# Tuning a nanobody against a DUF192 protein

The target was a DUF192 domain-containing protein from Candidatus Pacearchaeota.

Target sequence: MGLNAELFIDDKSVVIKDIKKMNGLWKGKGLMFASKDKADALLFEFSTDVNRTISSIFCPPFLGVWLSEDNKVIDYKIISPGKFSISSPRPFRKLIEVPLNSKYSDVIEFVLERGKV

Starting nanobody, numbered sequentially along the chain: QVQLQQSGGGLVQAGGSLRLSCAASGRISSNSAMGWFRQAPGKEREFVGGIRRSDGIKTYADSVRGRFTISRDDAKATVYLQMNSLKPEDTAVYYCATFRFDYNDGGFIALTIWGQGTQVTVSS

Predicted starting complex, target first:
Amino acid sequence: MGLNAELFIDDKSVVIKDIKKMNGLWKGKGLMFASKDKADALLFEFSTDVNRTISSIFCPPFLGVWLSEDNKVIDYKIISPGKFSISSPRPFRKLIEVPLNSKYSDVIEFVLERGKV
Amino acid sequence: QVQLQQSGGGLVQAGGSLRLSCAASGRISSNSAMGWFRQAPGKEREFVGGIRRSDGIKTYADSVRGRFTISRDDAKATVYLQMNSLKPEDTAVYYCATFRFDYNDGGFIALTIWGQGTQVTVSS
């Protein structure tokens, strides 16, 4: 079953639909080797704040959204394939990865209108 | 533990073909992937393509899609990069690398080791 989440940036929002919550065994794979056109957005939750990098090696392009424990946006970035290490500016509790496909075009347009690339 | 030995490469005219090999010595986890990368002079190392060990699913950079093909020979613990329709802009040192998925660290992949690199030069 998927989740929906409302993403707020500068007091405006967009809904991210069909988010799959990742747990246990599947956390390590993320969008790696995922089908670009069919992939769903993924939610990763951690038991504590973490200060770790993520990788887009083997991934289709995606929007990364780093969140605090209380669901405030720490940062968001459009992430190109093939990057070894992408960092949040601060420790984070949750990460949403939104693939750049037609299902999420409204989310991507919302983010791009706010000056992120 | 694991070591990667690359072979193949060399000089070829544009439009030609080469096959690169990357042979692993030692144990390779079923929870791993092998990637091909390249670095041209004055440029950053870039991803070329990869293969997931568990199911053989492959992915390629857009710049090589349709021209390069990854295959493997499990009996020889070897991954191949078949490069067809080569262009001068494919000139680079090519590296293979193995990666292990890190389920305990919340969705990260960890580089294990690089191969030694193989020069490919495509003349016009």
């Amino acid at each position: 079953m998927g989740l929906n989440a409302e993403l707020f940036i500068d007091d405006k929002s967009v809904v991210i639909k069909d988010i799959k919550k990742m747990n246990g065994l599947w956390k390590g794979k993320g969008l790696m080797f995922a089908s670009k056109d069919k992939a769903d957005a993924l939610l990763f939750e951690f038991s504590t704040d973490v200060n770790r990098t993520i990788s887009s090696i083997f991934c289709p392009p995606f929007l990364g959204v780093w969140l605090s424990e209380d669901n405030k946006v720490i940062d968001y970035k459009i992430i190109s394939p093939g990057k070894f290490s992408i960092s949040s500016p601060r420790p984070f509790r949750k990460l949403i990865e939104v693939p750049l496909n037609s299902k999420y075009s409204d989310v991507i347009e919302f983010v791009l209108e706010r000056g992120k690339v | 533990q694991v070591q990667l030995q690359q072979s193949g490469g060399g000089l070829v005219q544009a439009g030609g073909s080469l096959r690169l090999s990357c042979a692993a010595s030692g144990r390779i986890s079923s929870n791993s992937a092998m990637g091909w990368f390249r670095q041209a002079p004055g440029k950053e190392r870039e991803f070329v393509g990869g293969i997931r060990r568990s199911d053989g699913i492959k992915t390629y950079a857009d710049s090589v899609r349709g021209r390069f093909t990854i295959s493997r020979d499990d009996a020889k613990a070897t991954v191949y990069l078949q490069m067809n329709s080569l262009k001068p802009e494919d000139t680079a040192v090519y590296y293979c690398a193995t990666f292990r998925f890190d389920y305990n660290d919340g969705g990260f992949i960890a580089l294990t080791i690089w191969g030694q690199g193989t020069q490919v030069t495509v003349s016009s």

All structures and effects described here were computational predictions, and none was confirmed by experiment.

## Variant 1

G50E + Y103R + G106E made predicted binding far weaker than that of the starting design, which remained the reference. In CDR3, Y103 had rested against target L25 and G28, while G106 and CDR2's G50 only grazed the target. Large, charged side chains may have crowded the glycine sites, but the variant had no reliable placement to show this.

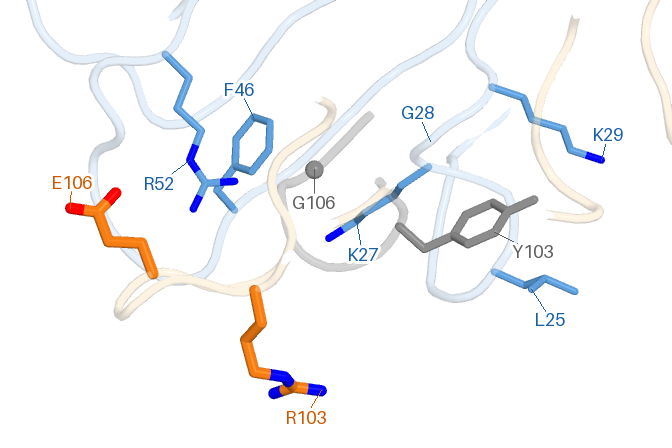
G106E and Y103R overlaid on the reference pose near target L25, K27, F46 and R52, with old side chains gray, new ones orange and target residues blue. In every panel, a dashed line is a polar contact in that particular model; the description keeps to bonds found in a majority of the models.

## Variant 2

F99W + D105S + G106P left predicted binding about the same, and was not kept. The pose shifted: S105 met target F44 and F46 instead of hydrogen-bonding to target R52, and P106 reached target W26, G30 and F44. W99 retained target I57 and F84 but lost F58. Gains and losses apparently balanced.

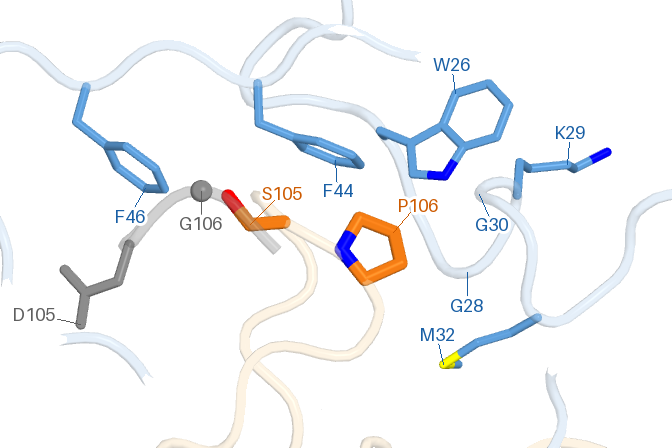
G106P and D105S near target W26, G30, F44 and F46, with the old binder overlaid on the new pose.

## Variant 3

With I51R + R52L + G107P, the nanobody was about as likely to bind, by the model, so the reference stood. In CDR2, R51 stayed peripheral, while L52 kept target F33 and added K29. CDR3's P107 reached target F44. Binder D102 formed a salt bridge with target R52, perhaps just offsetting D105's lost hydrogen bond to that residue.

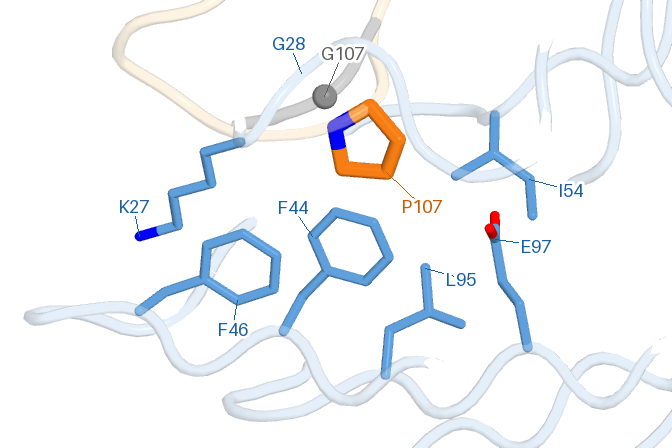
G107P near target F44, F46, I54 and L95.

## Variant 4

Predicted binding was much weaker after F101I + N104T + G106D, and these CDR3 swaps were dropped. F101 had lain against target M32, whereas N104 and G106 made only glancing contact. No dependable complex emerged, but losing the aromatic ring or again putting an acid at 106 could have been responsible.

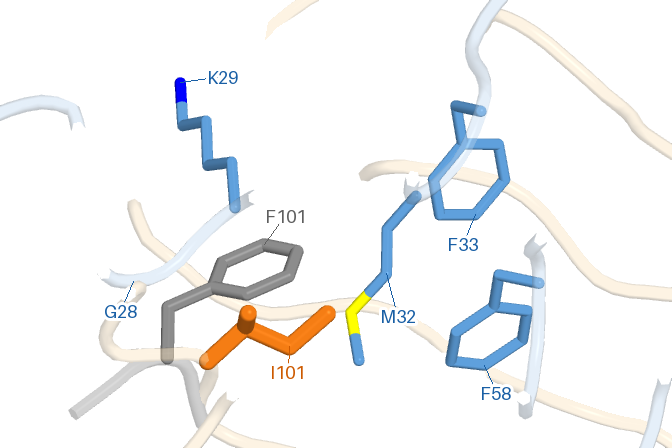
F101I overlaid on the reference pose near target M32, F33 and F58.

## Variant 5

G50M + F99V + F108L + I109L was far less likely to bind, by the model, and was discarded. F99 had covered target I57, F58 and F84; F108 had met target I54, and I109 target M32 and F58. The replacements were all hydrophobic, yet the placement became uncertain, suggesting that size and shape mattered too.

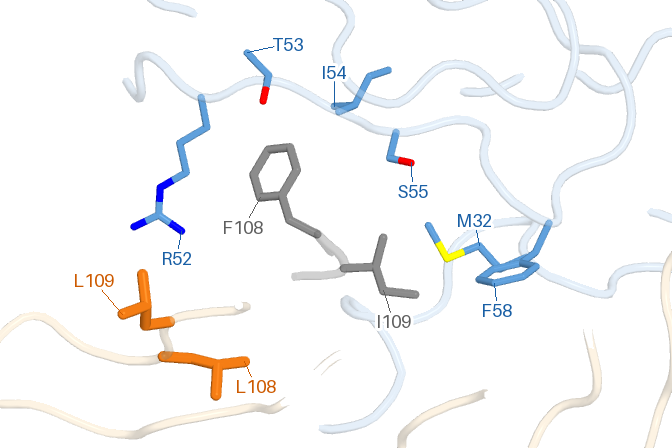
F108L and I109L overlaid on the reference pose near target M32, I54 and F58.

## Variant 6

F99M + F101H + Y103L also gave far weaker predicted binding, leaving the reference unchanged. These CDR3 aromatics had touched the target's I57/F58/F84 patch, M32 and L25/G28, respectively. Flexible methionine and polar histidine may have replaced phenylalanine poorly, though no credible pose was available to separate the effects.

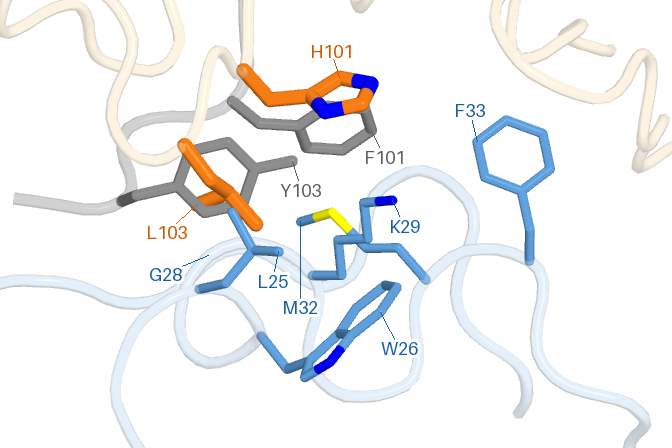
Y103L and F101H overlaid on the reference pose near target L25, G28 and M32.

## Variant 7

R52L + K58T + D105S + G107L strengthened predicted binding and became the reference. In a shifted pose, L107 nestled among target F44, F46 and L95, all on strands, and the loop residue I54. Its backbone also hydrogen-bonded to that of target S55. S105 exchanged its bond to target R52 for contact with target W26, and binder D102 paired with that arginine. L52 touched target K29 and F33, while T58 stayed marginal.

R52L and D105S had each appeared in a neutral variant, so leucine filling a hydrophobic site that glycine could not was the likeliest explanation, although it was never tested alone.

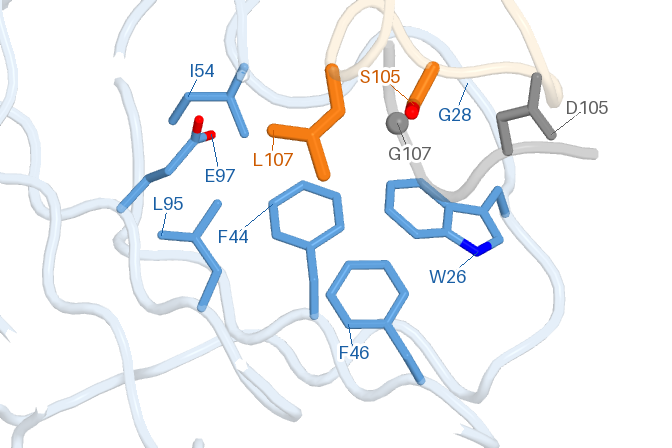
G107L and D105S near target W26, F44, F46, I54 and L95.

## Variant 8

G50D + D55T + D102E sharply weakened predicted binding and was set aside. Binder D55 in CDR2 had formed a salt bridge with target K29, and D102 one with target R52. Threonine removed one charge, and glutamate lengthened the other's side chain. An acid at 50, near target F33 and F58, was another possible cost, but the complex was too uncertain to tell.

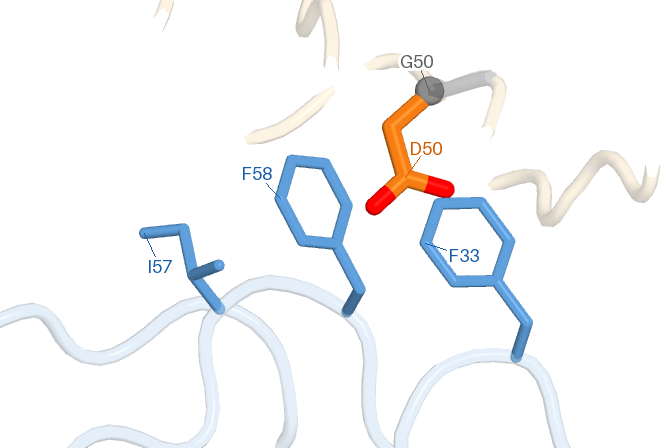
G50D overlaid on the reference pose near target F33, I57 and F58.

## Variant 9

By the model, M34Q + G50F + I57R + S105D was much less likely to bind, and the reference held. Binder I57 had contacted target F33, S105 had touched target W26, and CDR1's M34 had skimmed target F58. With no trustworthy pose, the suspects included new charges beside aromatic rings and a bulky ring replacing G50.

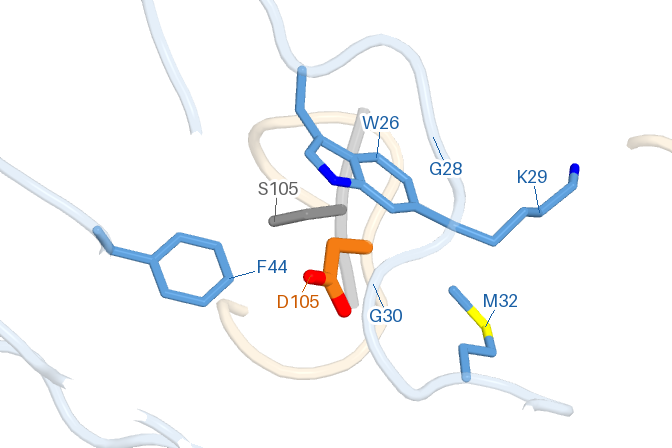
S105D near target W26, G28, K29 and F44.

## Variant 10

Predicted binding grew stronger with N104P + T112V, and both CDR3 swaps were carried forward. N104 had only brushed the target's W26–K29 loop, whereas P104 sat against W26. V112 reached target F84, which T112 had not steadily touched, and binder I109 joined it there. Both swaps put nonpolar surface against aromatic rings, and proline may also have stiffened CDR3.

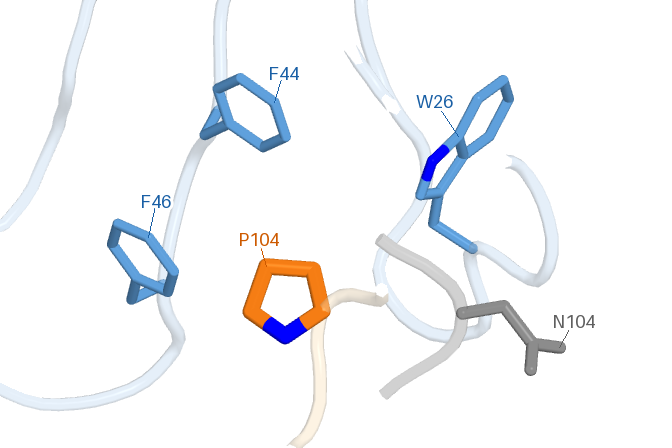
N104P near target W26, F44 and F46, with the old binder overlaid on the new pose.

## Variant 11

A33L + G50Y + S105I made predicted binding far weaker and was not retained. CDR1's small A33 had fitted against target F33 and F58, with G50 nearby, while S105 now lay lightly along target G28–G30. Every swap added bulk, so crowding was a plausible cause, though no convincing placement remained.

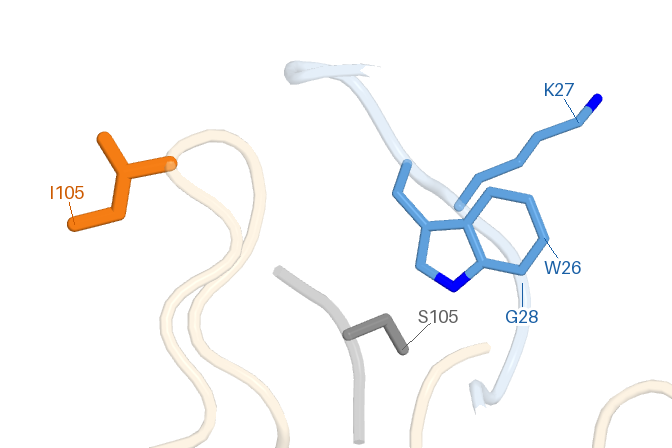
S105I overlaid on the reference pose near target W26, K27 and G28.

## Variant 12

The reference also stayed after T58D + F99Y + S105K + I109L, which left the nanobody far less likely to bind, by the model. I109 had touched target S55 and F84 and made a backbone hydrogen bond to target R52. Tyrosine at 99 may have brought a hydroxyl into a hydrophobic patch, and lysine at 105 a positive charge near target K29. The uncertain pose left the cause open.

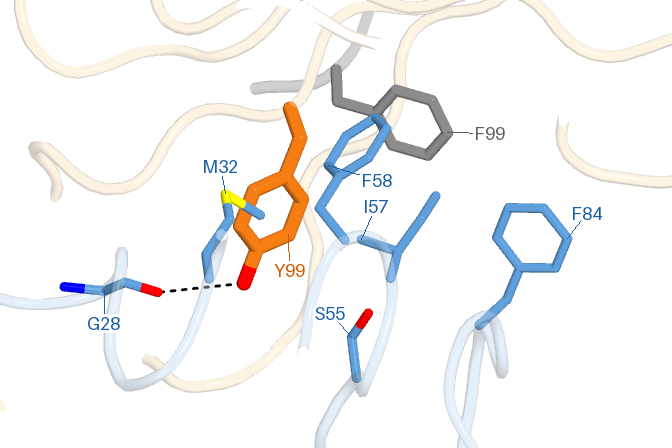
F99Y near target I57, F58 and F84.

## Variant 13

R53W + F99W + Y103G gave stronger predicted binding and replaced the reference. W99 covered the same target residues as F99, namely I57, F58 and F84. Binder F47 and F101 gained contact with target I57, while A33 lost target F33. Neither CDR2's W53 nor G103 touched the target steadily, and Y103 had by then only grazed target L25.

The larger ring may have tightened the interface, but F99W had also been part of neutral variant 2, so the contacts did not fully explain the gain.

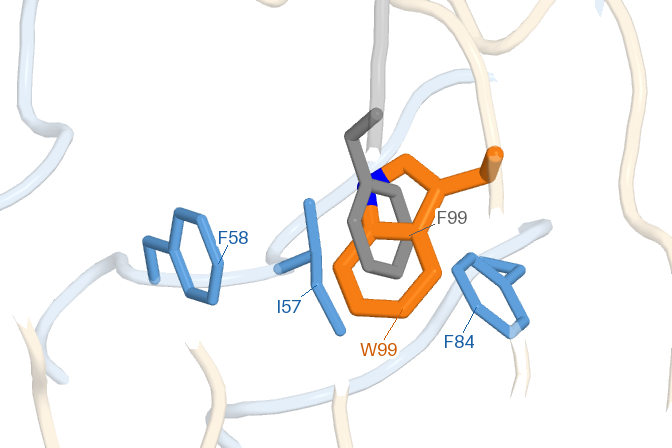
F99W against target I57, F58 and F84.

## Variant 14

T59M + I109D produced much weaker predicted binding and was dropped. CDR2's T59 had rested on target F33 and F58, and I109 on target S55 and F84. The nanobody no longer settled reliably, perhaps because methionine was too long or because aspartate put a charge against a phenylalanine ring.

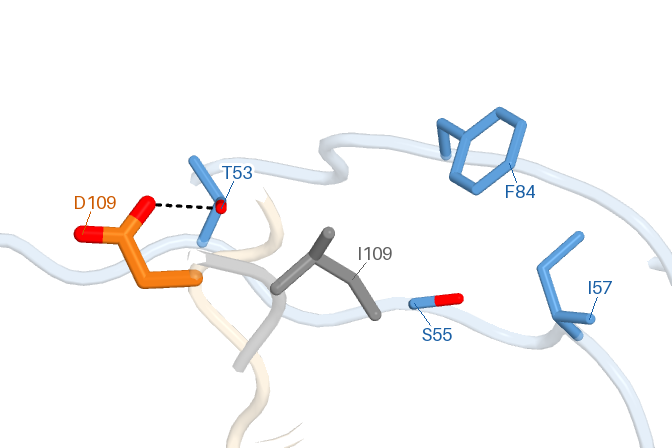
I109D near target T53, S55, I57 and F84.

## Variant 15

G106D + L107R + F108H was far less likely to bind, by the model, and was not adopted. L107 had occupied the hydrophobic site around target F44, F46, I54 and L95, and F108 had lain against target F46, V50, R52 and I54. Charged or polar replacements probably suited these surfaces poorly, and 106 again carried an acid. No dependable pose distinguished these causes.

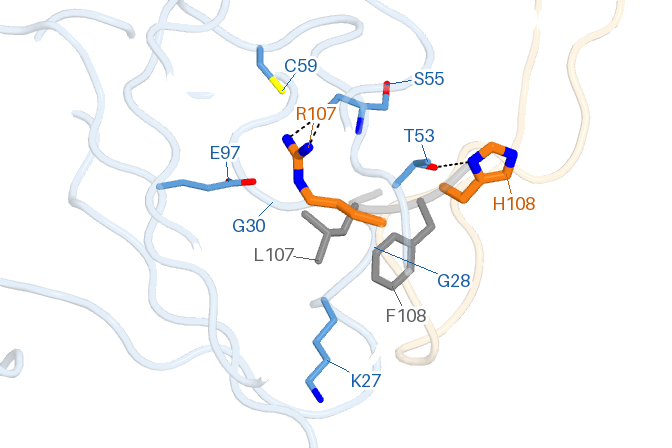
L107R and F108H near target K27, T53, S55 and E97.

## What the predictions favored

The best design was variant 13, which accumulated R52L + R53W + K58T + F99W + Y103G + N104P + D105S + G107L + T112V. Its modelled interface was confident, and its predicted binding was far stronger than at the start.

Final sequence: QVQLQQSGGGLVQAGGSLRLSCAASGRISSNSAMGWFRQAPGKEREFVGGILWSDGITTYADSVRGRFTISRDDAKATVYLQMNSLKPEDTAVYYCATWRFDGPSGLFIALVIWGQGTQVTVSS

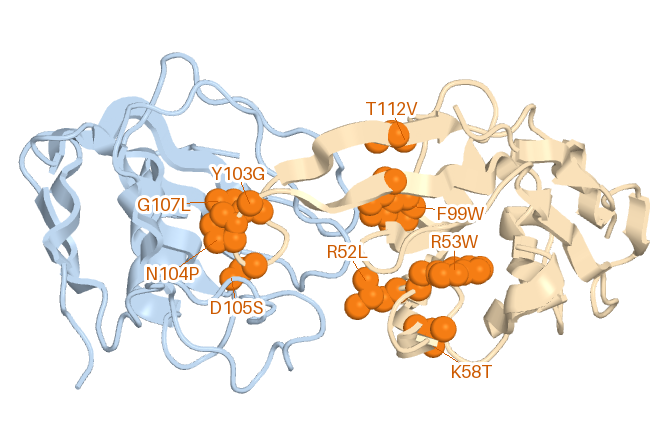
The final complex, with the target pale blue, the binder pale orange and side chains that differ from the start as orange spheres.

The predictions favored hydrophobic coverage of two target regions. Around target I57, F58 and F84, the binder used tryptophan or phenylalanine at 99, supported by F101, I109, V112 and framework F37, F47 and W114. Around target F44, F46, I54 and L95, it used leucine at 107, flanked by P104 and F108. Binder L52, I57 and T59 also covered target F33.

Polar contacts complemented this packing: binder D102 paired with target R52, the L107 backbone bonded to target S55, and a small serine at 105 bonded to the backbone of target G28.

The predictions disfavored every variant that replaced binder G50, put an acid at 106, or altered F101, F108 or I109. Because swaps always came in groups, these were warnings rather than isolated effects. Overall, the model favored keeping glycine at 50, placing well-fitted nonpolar side chains against the target's aromatic rings, and keeping new charges out of those patches.